# Reading mutations in a minibinder against RelE

The target is the bacterial addiction module toxin RelE.

Target sequence: MYDILGLVKAIRIHRKVTKELEDLELSLKQKLAELLALLAEGENLGMPVSRPMPVVEHGVHELRIKDHTGQFRVFYFTKNADAILVFHLFKKKTQETPAQEIELGKKRLKEMRS

Starting binder sequence: GLEEAMFIMNYTMNILGVILQLNGVASEYVMRLLKENAEKIFKAMSKLDEEKLNEVIGDFPEDAQEVIRGFYKNFKEEFKEIYEEYPEDFQ

In silico complex, binder last:
Amino acid sequence: MYDILGLVKAIRIHRKVTKELEDLELSLKQKLAELLALLAEGENLGMPVSRPMPVVEHGVHELRIKDHTGQFRVFYFTKNADAILVFHLFKKKTQETPAQEIELGKKRLKEMRS
Amino acid sequence: GLEEAMFIMNYTMNILGVILQLNGVASEYVMRLLKENAEKIFKAMSKLDEEKLNEVIGDFPEDAQEVIRGFYKNFKEEFKEIYEEYPEDFQ
């Protein structure tokens, strides 16, 4: 857990998300970092940048970020007292979130909490 | 004023901390160096002094240095505006 310069909550990132990020542009990671820093300071984010995703679980939200390579979605969980859990990342290919991404998100969230 | 400058520094350096984490280079050692050198790093970036930046981050692992330099390049225009408004506060 890394507490940088007095953040309210830590940021915890699922191991698979870190690996998936290795291939993404630095500018996209910077946009993600800006939003996560706000969340860690205790800010709530809403539309259009963030929306609830109760289909995964109550307390899960989806960040919406993009760059020249595409549009990306990042699932995060806010109902942990100590940390914002960042547990799933995928490139948007269709307008509706595929069931596969929802189920993988559920699995990864369970892994981070166990 | 000074309070606003410190807020901007803290938020900016928190973003850098998260971006190091997102790039998988945020070891306990790296984050300790970041905390210890946050003001020096921010001042170098805000003055657009790439040579000073490279000097200040020299003790970081090379992969972390590359991430910090990339962060600087993406934020260069924004840092210029910050220091033009508050030059004395970051000397």

All structures and binding effects here are computational predictions, with no experimental measurements behind them.

## 1. F71D

The starting design is our first lead. In its helix 4, F71 lightly brushes the target's L26 and Q30, and this mutation replaces it with aspartate.

The variant is predicted to bind far worse. It cannot be placed reliably on the target, so there are no new contacts to read. Trading a large hydrophobic ring for a charge may disturb the binder's own packing as well as the interface.

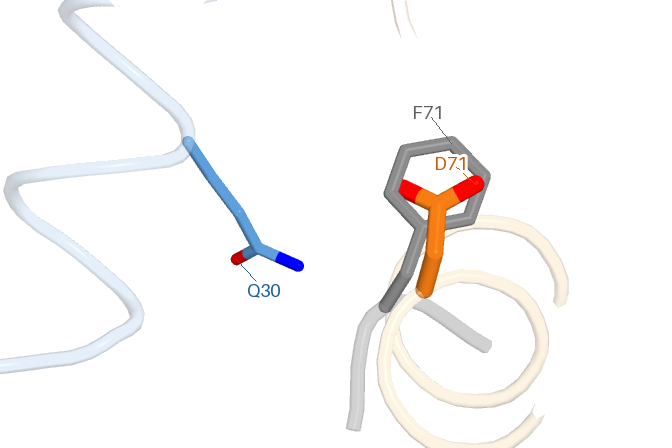
F71D near target Q30, with the old side chain in gray, the new one in orange and the target in blue. In every panel, a dashed line is a polar contact in that particular model; some don't hold up in repeat predictions, and the text doesn't count them.

## 2. N23S

Binder N23, in helix 1, lies against target K29 and hydrogen-bonds to it. Serine is shorter but still polar.

Predicted affinity is essentially unchanged, and the lead stays. S23 only grazes K29, while binder K35 gains a salt bridge to target D3. The original hydrogen bond appears dispensable, though the new bridge could be compensating.

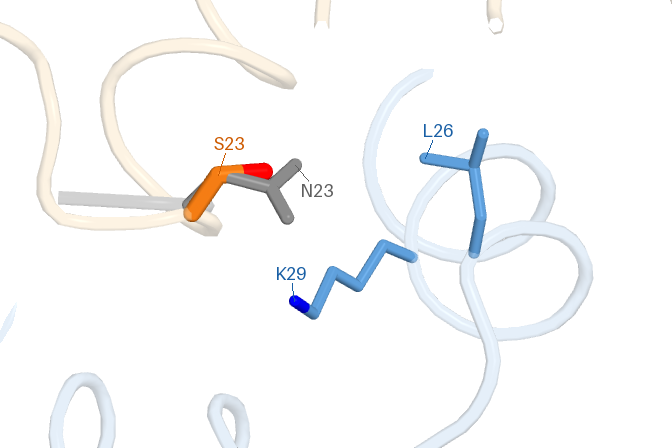
N23S beside target L26 and K29.

## 3. G70Y

G70, in binder helix 4, makes only faint contact with target L26. The mutation puts a large tyrosine there.

This variant comes out behind in the prediction. Y70 rests against L26 and hydrogen-bonds to the backbone of target S27. However, binder N23 loses its packing with target K29, and binder A26 its backbone hydrogen bond to target Y2. The added bulk may shift the binder, costing more than it gains.

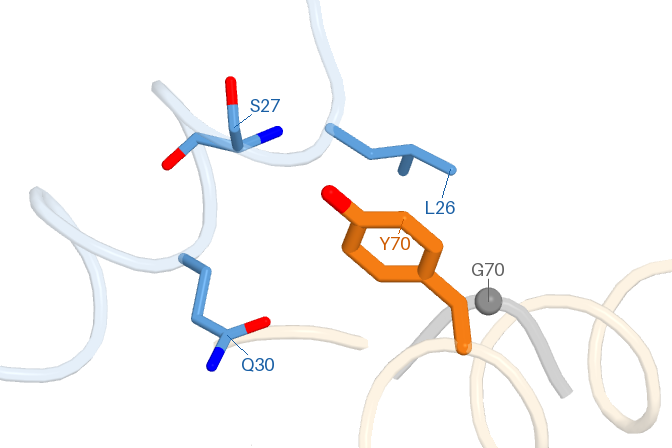
G70Y with target L26, S27 and Q30.

## 4. G17S and L34K

Binder G17 in helix 1 and L34 in helix 2 both skim target I4. They become serine and lysine.

The pair is predicted to weaken binding, and no dependable bound arrangement emerges. Serine might crowd a tight space, or lysine might bring charge into a hydrophobic one; the two effects cannot be separated.

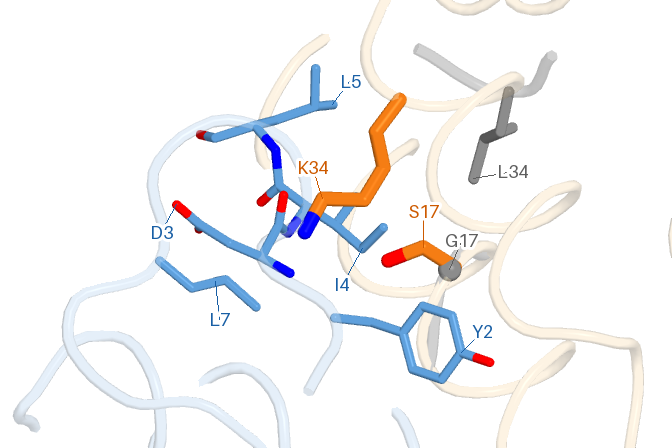
G17S and L34K laid onto the earlier design's pose, near target Y2, D3, I4, L5 and L7.

## 5. I19L

In binder helix 1, I19 sits against target Q30 and A33. Leucine has the same size but branches one carbon farther from the backbone.

Predicted affinity increases greatly, and this variant becomes the current lead. L19 keeps both contacts and also reaches target L26 and K29. Its shape probably fits the nonpolar parts of these side chains better, and leucine's preference for helices may help too.

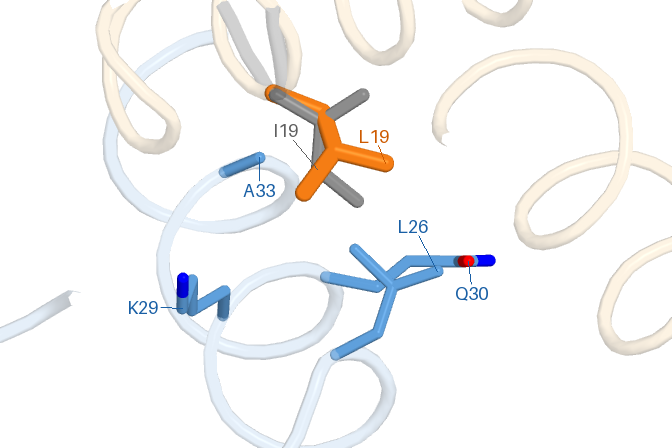
I19L among target L26, K29, Q30 and A33.

## 6. L22M

L22, in binder helix 1, nestles among the target's hydrophobic I13, L21, L32 and A33. Methionine offers a longer, unbranched side chain.

The prediction puts this variant far behind the current lead. M22 retains those neighbors and adds target K29, but binder L19 loses its packing with target Q30, as does binder N23 with K29. The pocket seems to prefer compact leucine, with methionine perhaps unsettling the adjacent contacts.

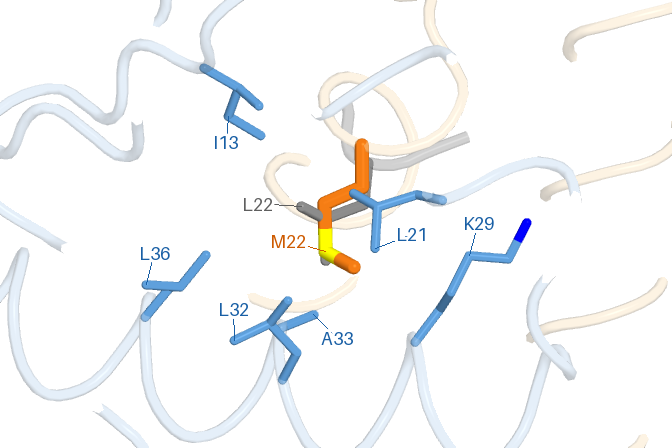
L22M with target I13, L21, K29, L32, A33 and L36.

## 7. Y11M and N74S

Binder Y11, in helix 1, hydrogen-bonds to the backbone of target E34 and leans on target A37 and L38. Binder N74, in helix 4, touches and hydrogen-bonds to target Q30. They become methionine and serine.

Predicted affinity decreases. M11 trades the tyrosine's contacts for packing against target E41, while S74 keeps only the hydrogen bond to Q30. Lost contact at either position could be responsible.

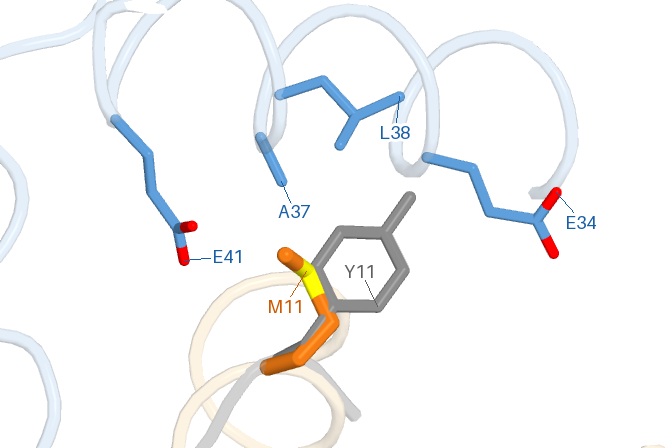
Y11M near target E34, A37, L38 and E41.

## 8. Y11F

This mutation removes just the hydroxyl of binder Y11, which bonds to the backbone of target E34. It preserves the ring that meets target A37 and L38.

The variant is predicted to bind about equally well, so the lead keeps tyrosine. F11 contacts target A37, L38 and E41 without that hydrogen bond, suggesting that the hydroxyl adds little.

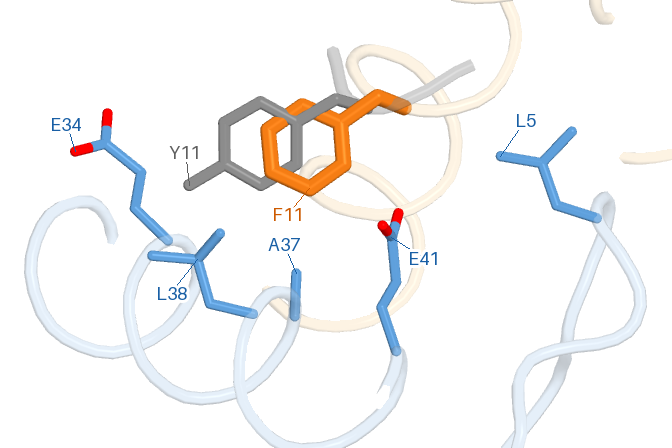
Y11F with target L5, E34, A37, L38 and E41.

## 9. F75Y

F75, in binder helix 4, has no consistent contact with the target. Tyrosine adds a hydroxyl to its ring.

The variant comes out level in the prediction and is not carried forward. Y75 makes only glancing contact with target Q30, apparently too little to matter.

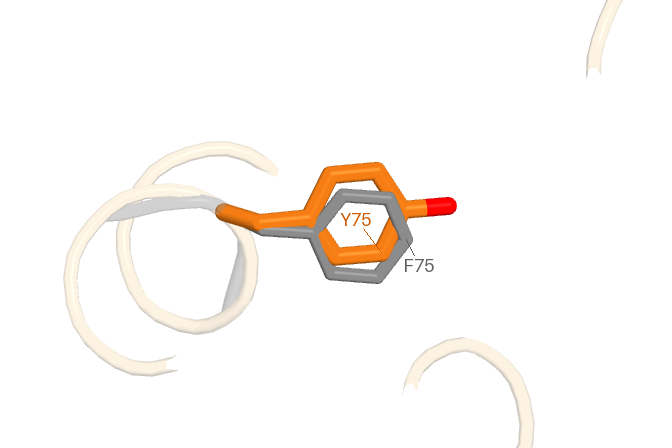
F75Y, with no target residue close enough to be drawn.

## 10. I15M

Binder I15, in helix 1, presses against A33 and E34 on a target helix. Here it becomes methionine.

The mutation is predicted to weaken binding sharply. M15 still meets E34 but loses A33. Isoleucine's branch near the backbone probably covers the small alanine in a way that a slender, flexible chain does not.

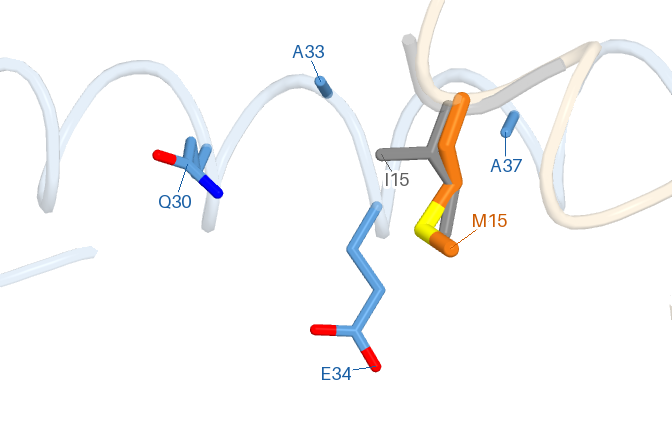
I15M beside target Q30, A33, E34 and A37.

## 11. F75N

We return to binder F75, which lacks a stable partner on the target, and substitute the smaller, polar asparagine.

This variant is predicted to bind better and becomes the current lead, carrying I19L with it. N75 hydrogen-bonds to target Q30, while binder N74 gives up both its bond and its packing there. A short polar side chain at position 75 may be better placed to meet the glutamine's amide.

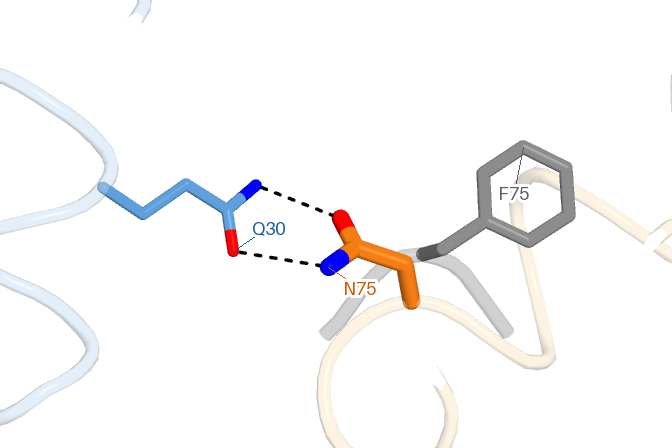
F75N with target Q30.

## 12. Y11R and N23S

In the current lead, Y11 bonds to the backbone of target E34 and touches target L38, while N23 contacts and hydrogen-bonds to target K29. They become arginine and serine.

Together the mutations are predicted to strengthen binding, and both enter the lead. R11 forms salt bridges with target E41 and E43, S23 just brushes target L26 and K29, and binder L22 gains contact with target L36. Since N23S alone was neutral in an earlier background, charge pairing by arginine is the likelier cause, although Y11R is not tested alone.

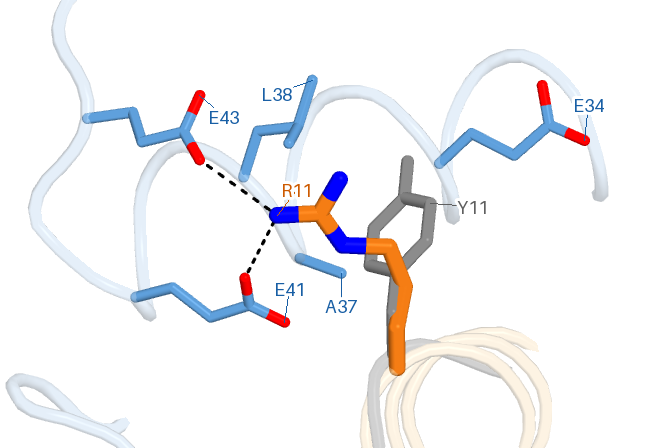
Y11R with target E34, A37, L38, E41 and E43.

## 13. S27D and M31Y

Binder S27 lies in a loop and binder M31 in helix 2; neither engages the target steadily in the current lead. They become aspartate and tyrosine.

Predicted affinity stays about where it was, and neither mutation is kept. D27 finds no partner, Y31 rests on target M1, and binder Q21 gains packing with target I13. Contact with a possibly mobile chain end may be worth little.

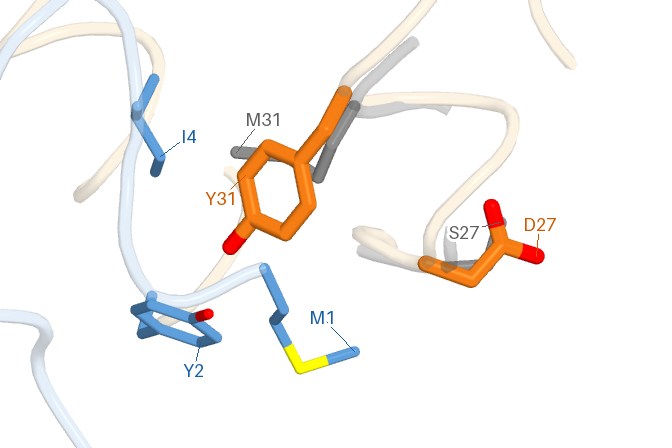
S27D and M31Y, with target M1, Y2 and I4.

## 14. L19R and G70F

Binder L19 lies across target L26, K29 and Q30, and binder G70 only just reaches that same L26. The variant introduces arginine and phenylalanine, respectively.

It comes out far behind in the prediction. R19 contacts target K29 and A33, and F70 meets target L26. Binder L22 loses target L36, and binder N75 loses its bond to target Q30. Positive charge beside K29 may be unfavorable, but bulk at position 70 is also suspect, given variant 3.

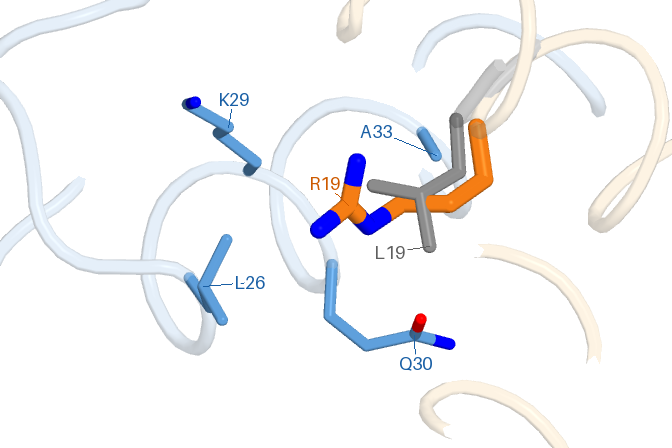
L19R among target L26, K29, Q30 and A33.

## 15. I15F

Binder I15, still seated against target A33 and E34, now becomes the larger, aromatic phenylalanine.

Predicted affinity decreases steeply. F15 keeps both neighbors and adds target Q30. Binder L19, Q21 and N74 also gain packing, while binder F71 loses its contact with Q30. The contacts alone do not explain so large a drop. Taken with I15M, the result suggests that this site needs isoleucine's particular shape.

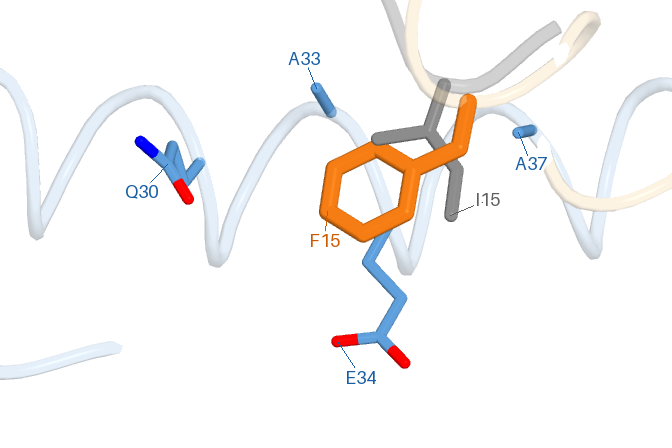
I15F beside target Q30, A33, E34 and A37.

## 16. L22M and G70A

Binder L22 now touches target I13, L21, L32, A33 and L36, while binder G70 skims target L26. They become methionine and alanine.

This combination is predicted to bind worse. M22 keeps those contacts and adds target K29, and A70 remains marginal. Binder L19 and N74 gain interactions, but binder Q21 loses its hydrogen bond to the backbone of target I11. Methionine may again be disturbing its neighbors, as in variant 6; alanine's share is unresolved.

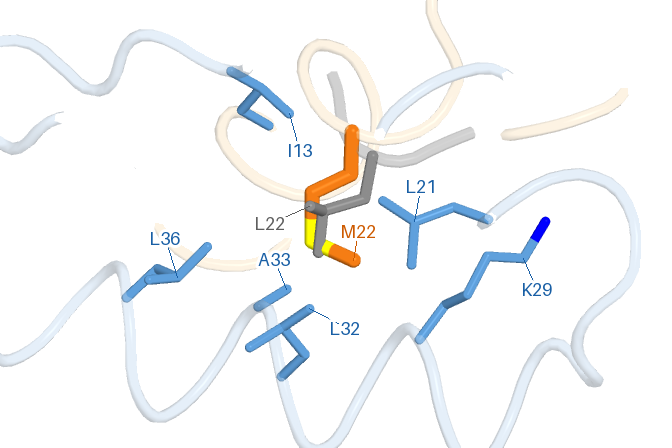
L22M surrounded by target I13, L21, K29, L32, A33 and L36.

## 17. N75S

Binder N75 hydrogen-bonds to target Q30. The mutation shortens it to serine.

There is no appreciable change in predicted affinity, and asparagine stays. S75 also bonds to Q30, as does binder N74, and binder M13 gains contact with target L5. Either small polar residue seems able to serve at position 75.

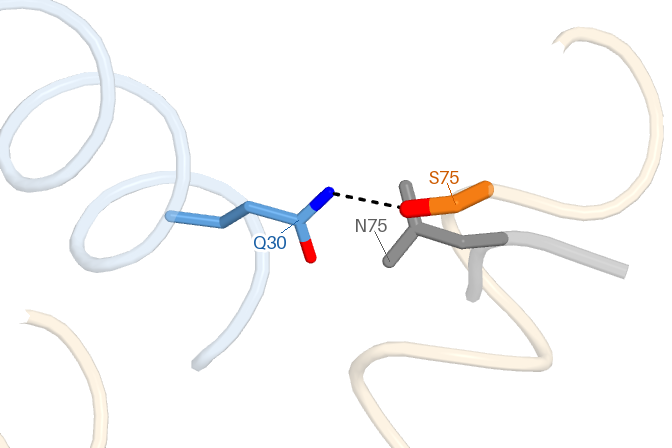
N75S with target Q30.

## 18. S46N

S46, in binder helix 2, makes no lasting contact with the target. It becomes asparagine.

The variant ties with the current lead in the prediction and is not adopted. N46 likewise has no target partner, which probably explains the tolerance. A salt bridge appears between binder K35 and target D3, with no evident benefit.

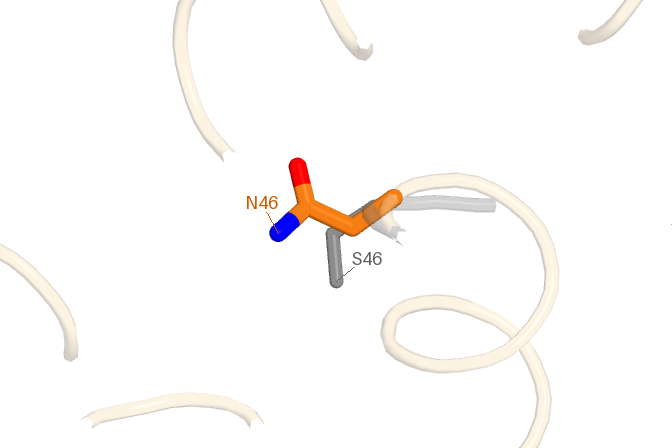
S46N, with no target residue near enough to be shown.

## 19. L22W and L34I

Binder L22 occupies the pocket of target I13, L21, L32, A33 and L36, whereas binder L34 now has no regular target contact. They become tryptophan and isoleucine.

The variant is predicted to bind far worse, leaving the lead unchanged. Its position on the target is too uncertain to assign contacts. Tryptophan plausibly overfills the pocket, though an effect of L34I on the binder's fold cannot be excluded.

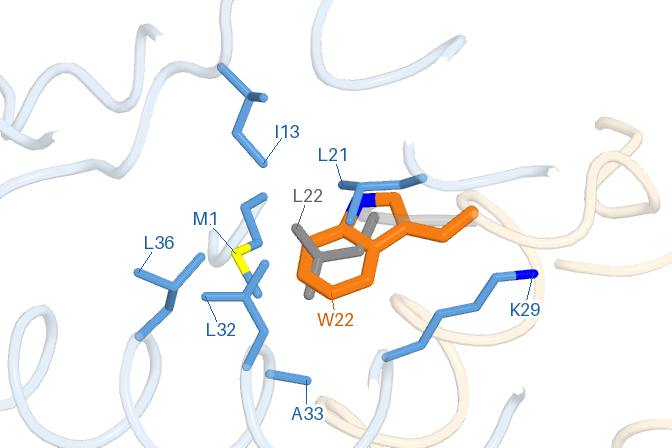
L22W with target M1, I13, L21, K29, L32, A33 and L36.

## What RelE wants from a binder

The best design overall is variant 12, which carries Y11R, I19L, N23S and F75N. It is predicted to bind far better than the start, and its interface is modelled with confidence.

Final binder sequence: GLEEAMFIMNRTMNILGVLLQLSGVASEYVMRLLKENAEKIFKAMSKLDEEKLNEVIGDFPEDAQEVIRGFYKNNKEEFKEIYEEYPEDFQ

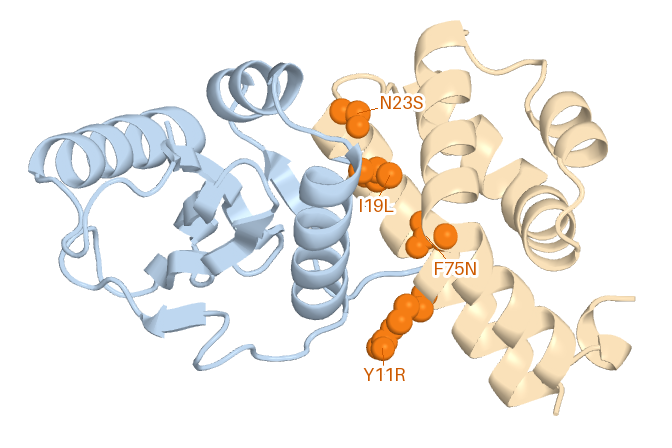
The whole final complex, with the target in pale blue, the binder in pale orange and the side chains that differ from the start as orange spheres.

The predictions favor a closely fitted aliphatic face on binder helix 1. I15 covers target A33 and E34, V18 meets target I11, A33, L36 and A37, L19 spans target L26, K29 and Q30, and L22 fills the hydrophobic pocket around target I13, L21 and L32. Binder N14 and K35 add packing against the target's loop at I4, L5 and L7.

Around this face, the predictions favor matched polar partners: arginine at binder position 11 for target E41 and E43, and asparagine or serine at position 75 for target Q30, which binder F71 also touches. Binder Q21 supplies a hydrogen bond to the backbone of target I11. Binder positions 23, 27, 31 and 46 tolerate the substitutions tried.

The binder changes to avoid, by these predictions, are methionine or phenylalanine at 15, methionine at 22, tyrosine at 70 and aspartate at 71. Arginine at 19 and tryptophan at 22 also look unfavorable, though each appears only alongside another mutation. On this target, the shape of a side chain seems to matter more than how many residues it reaches.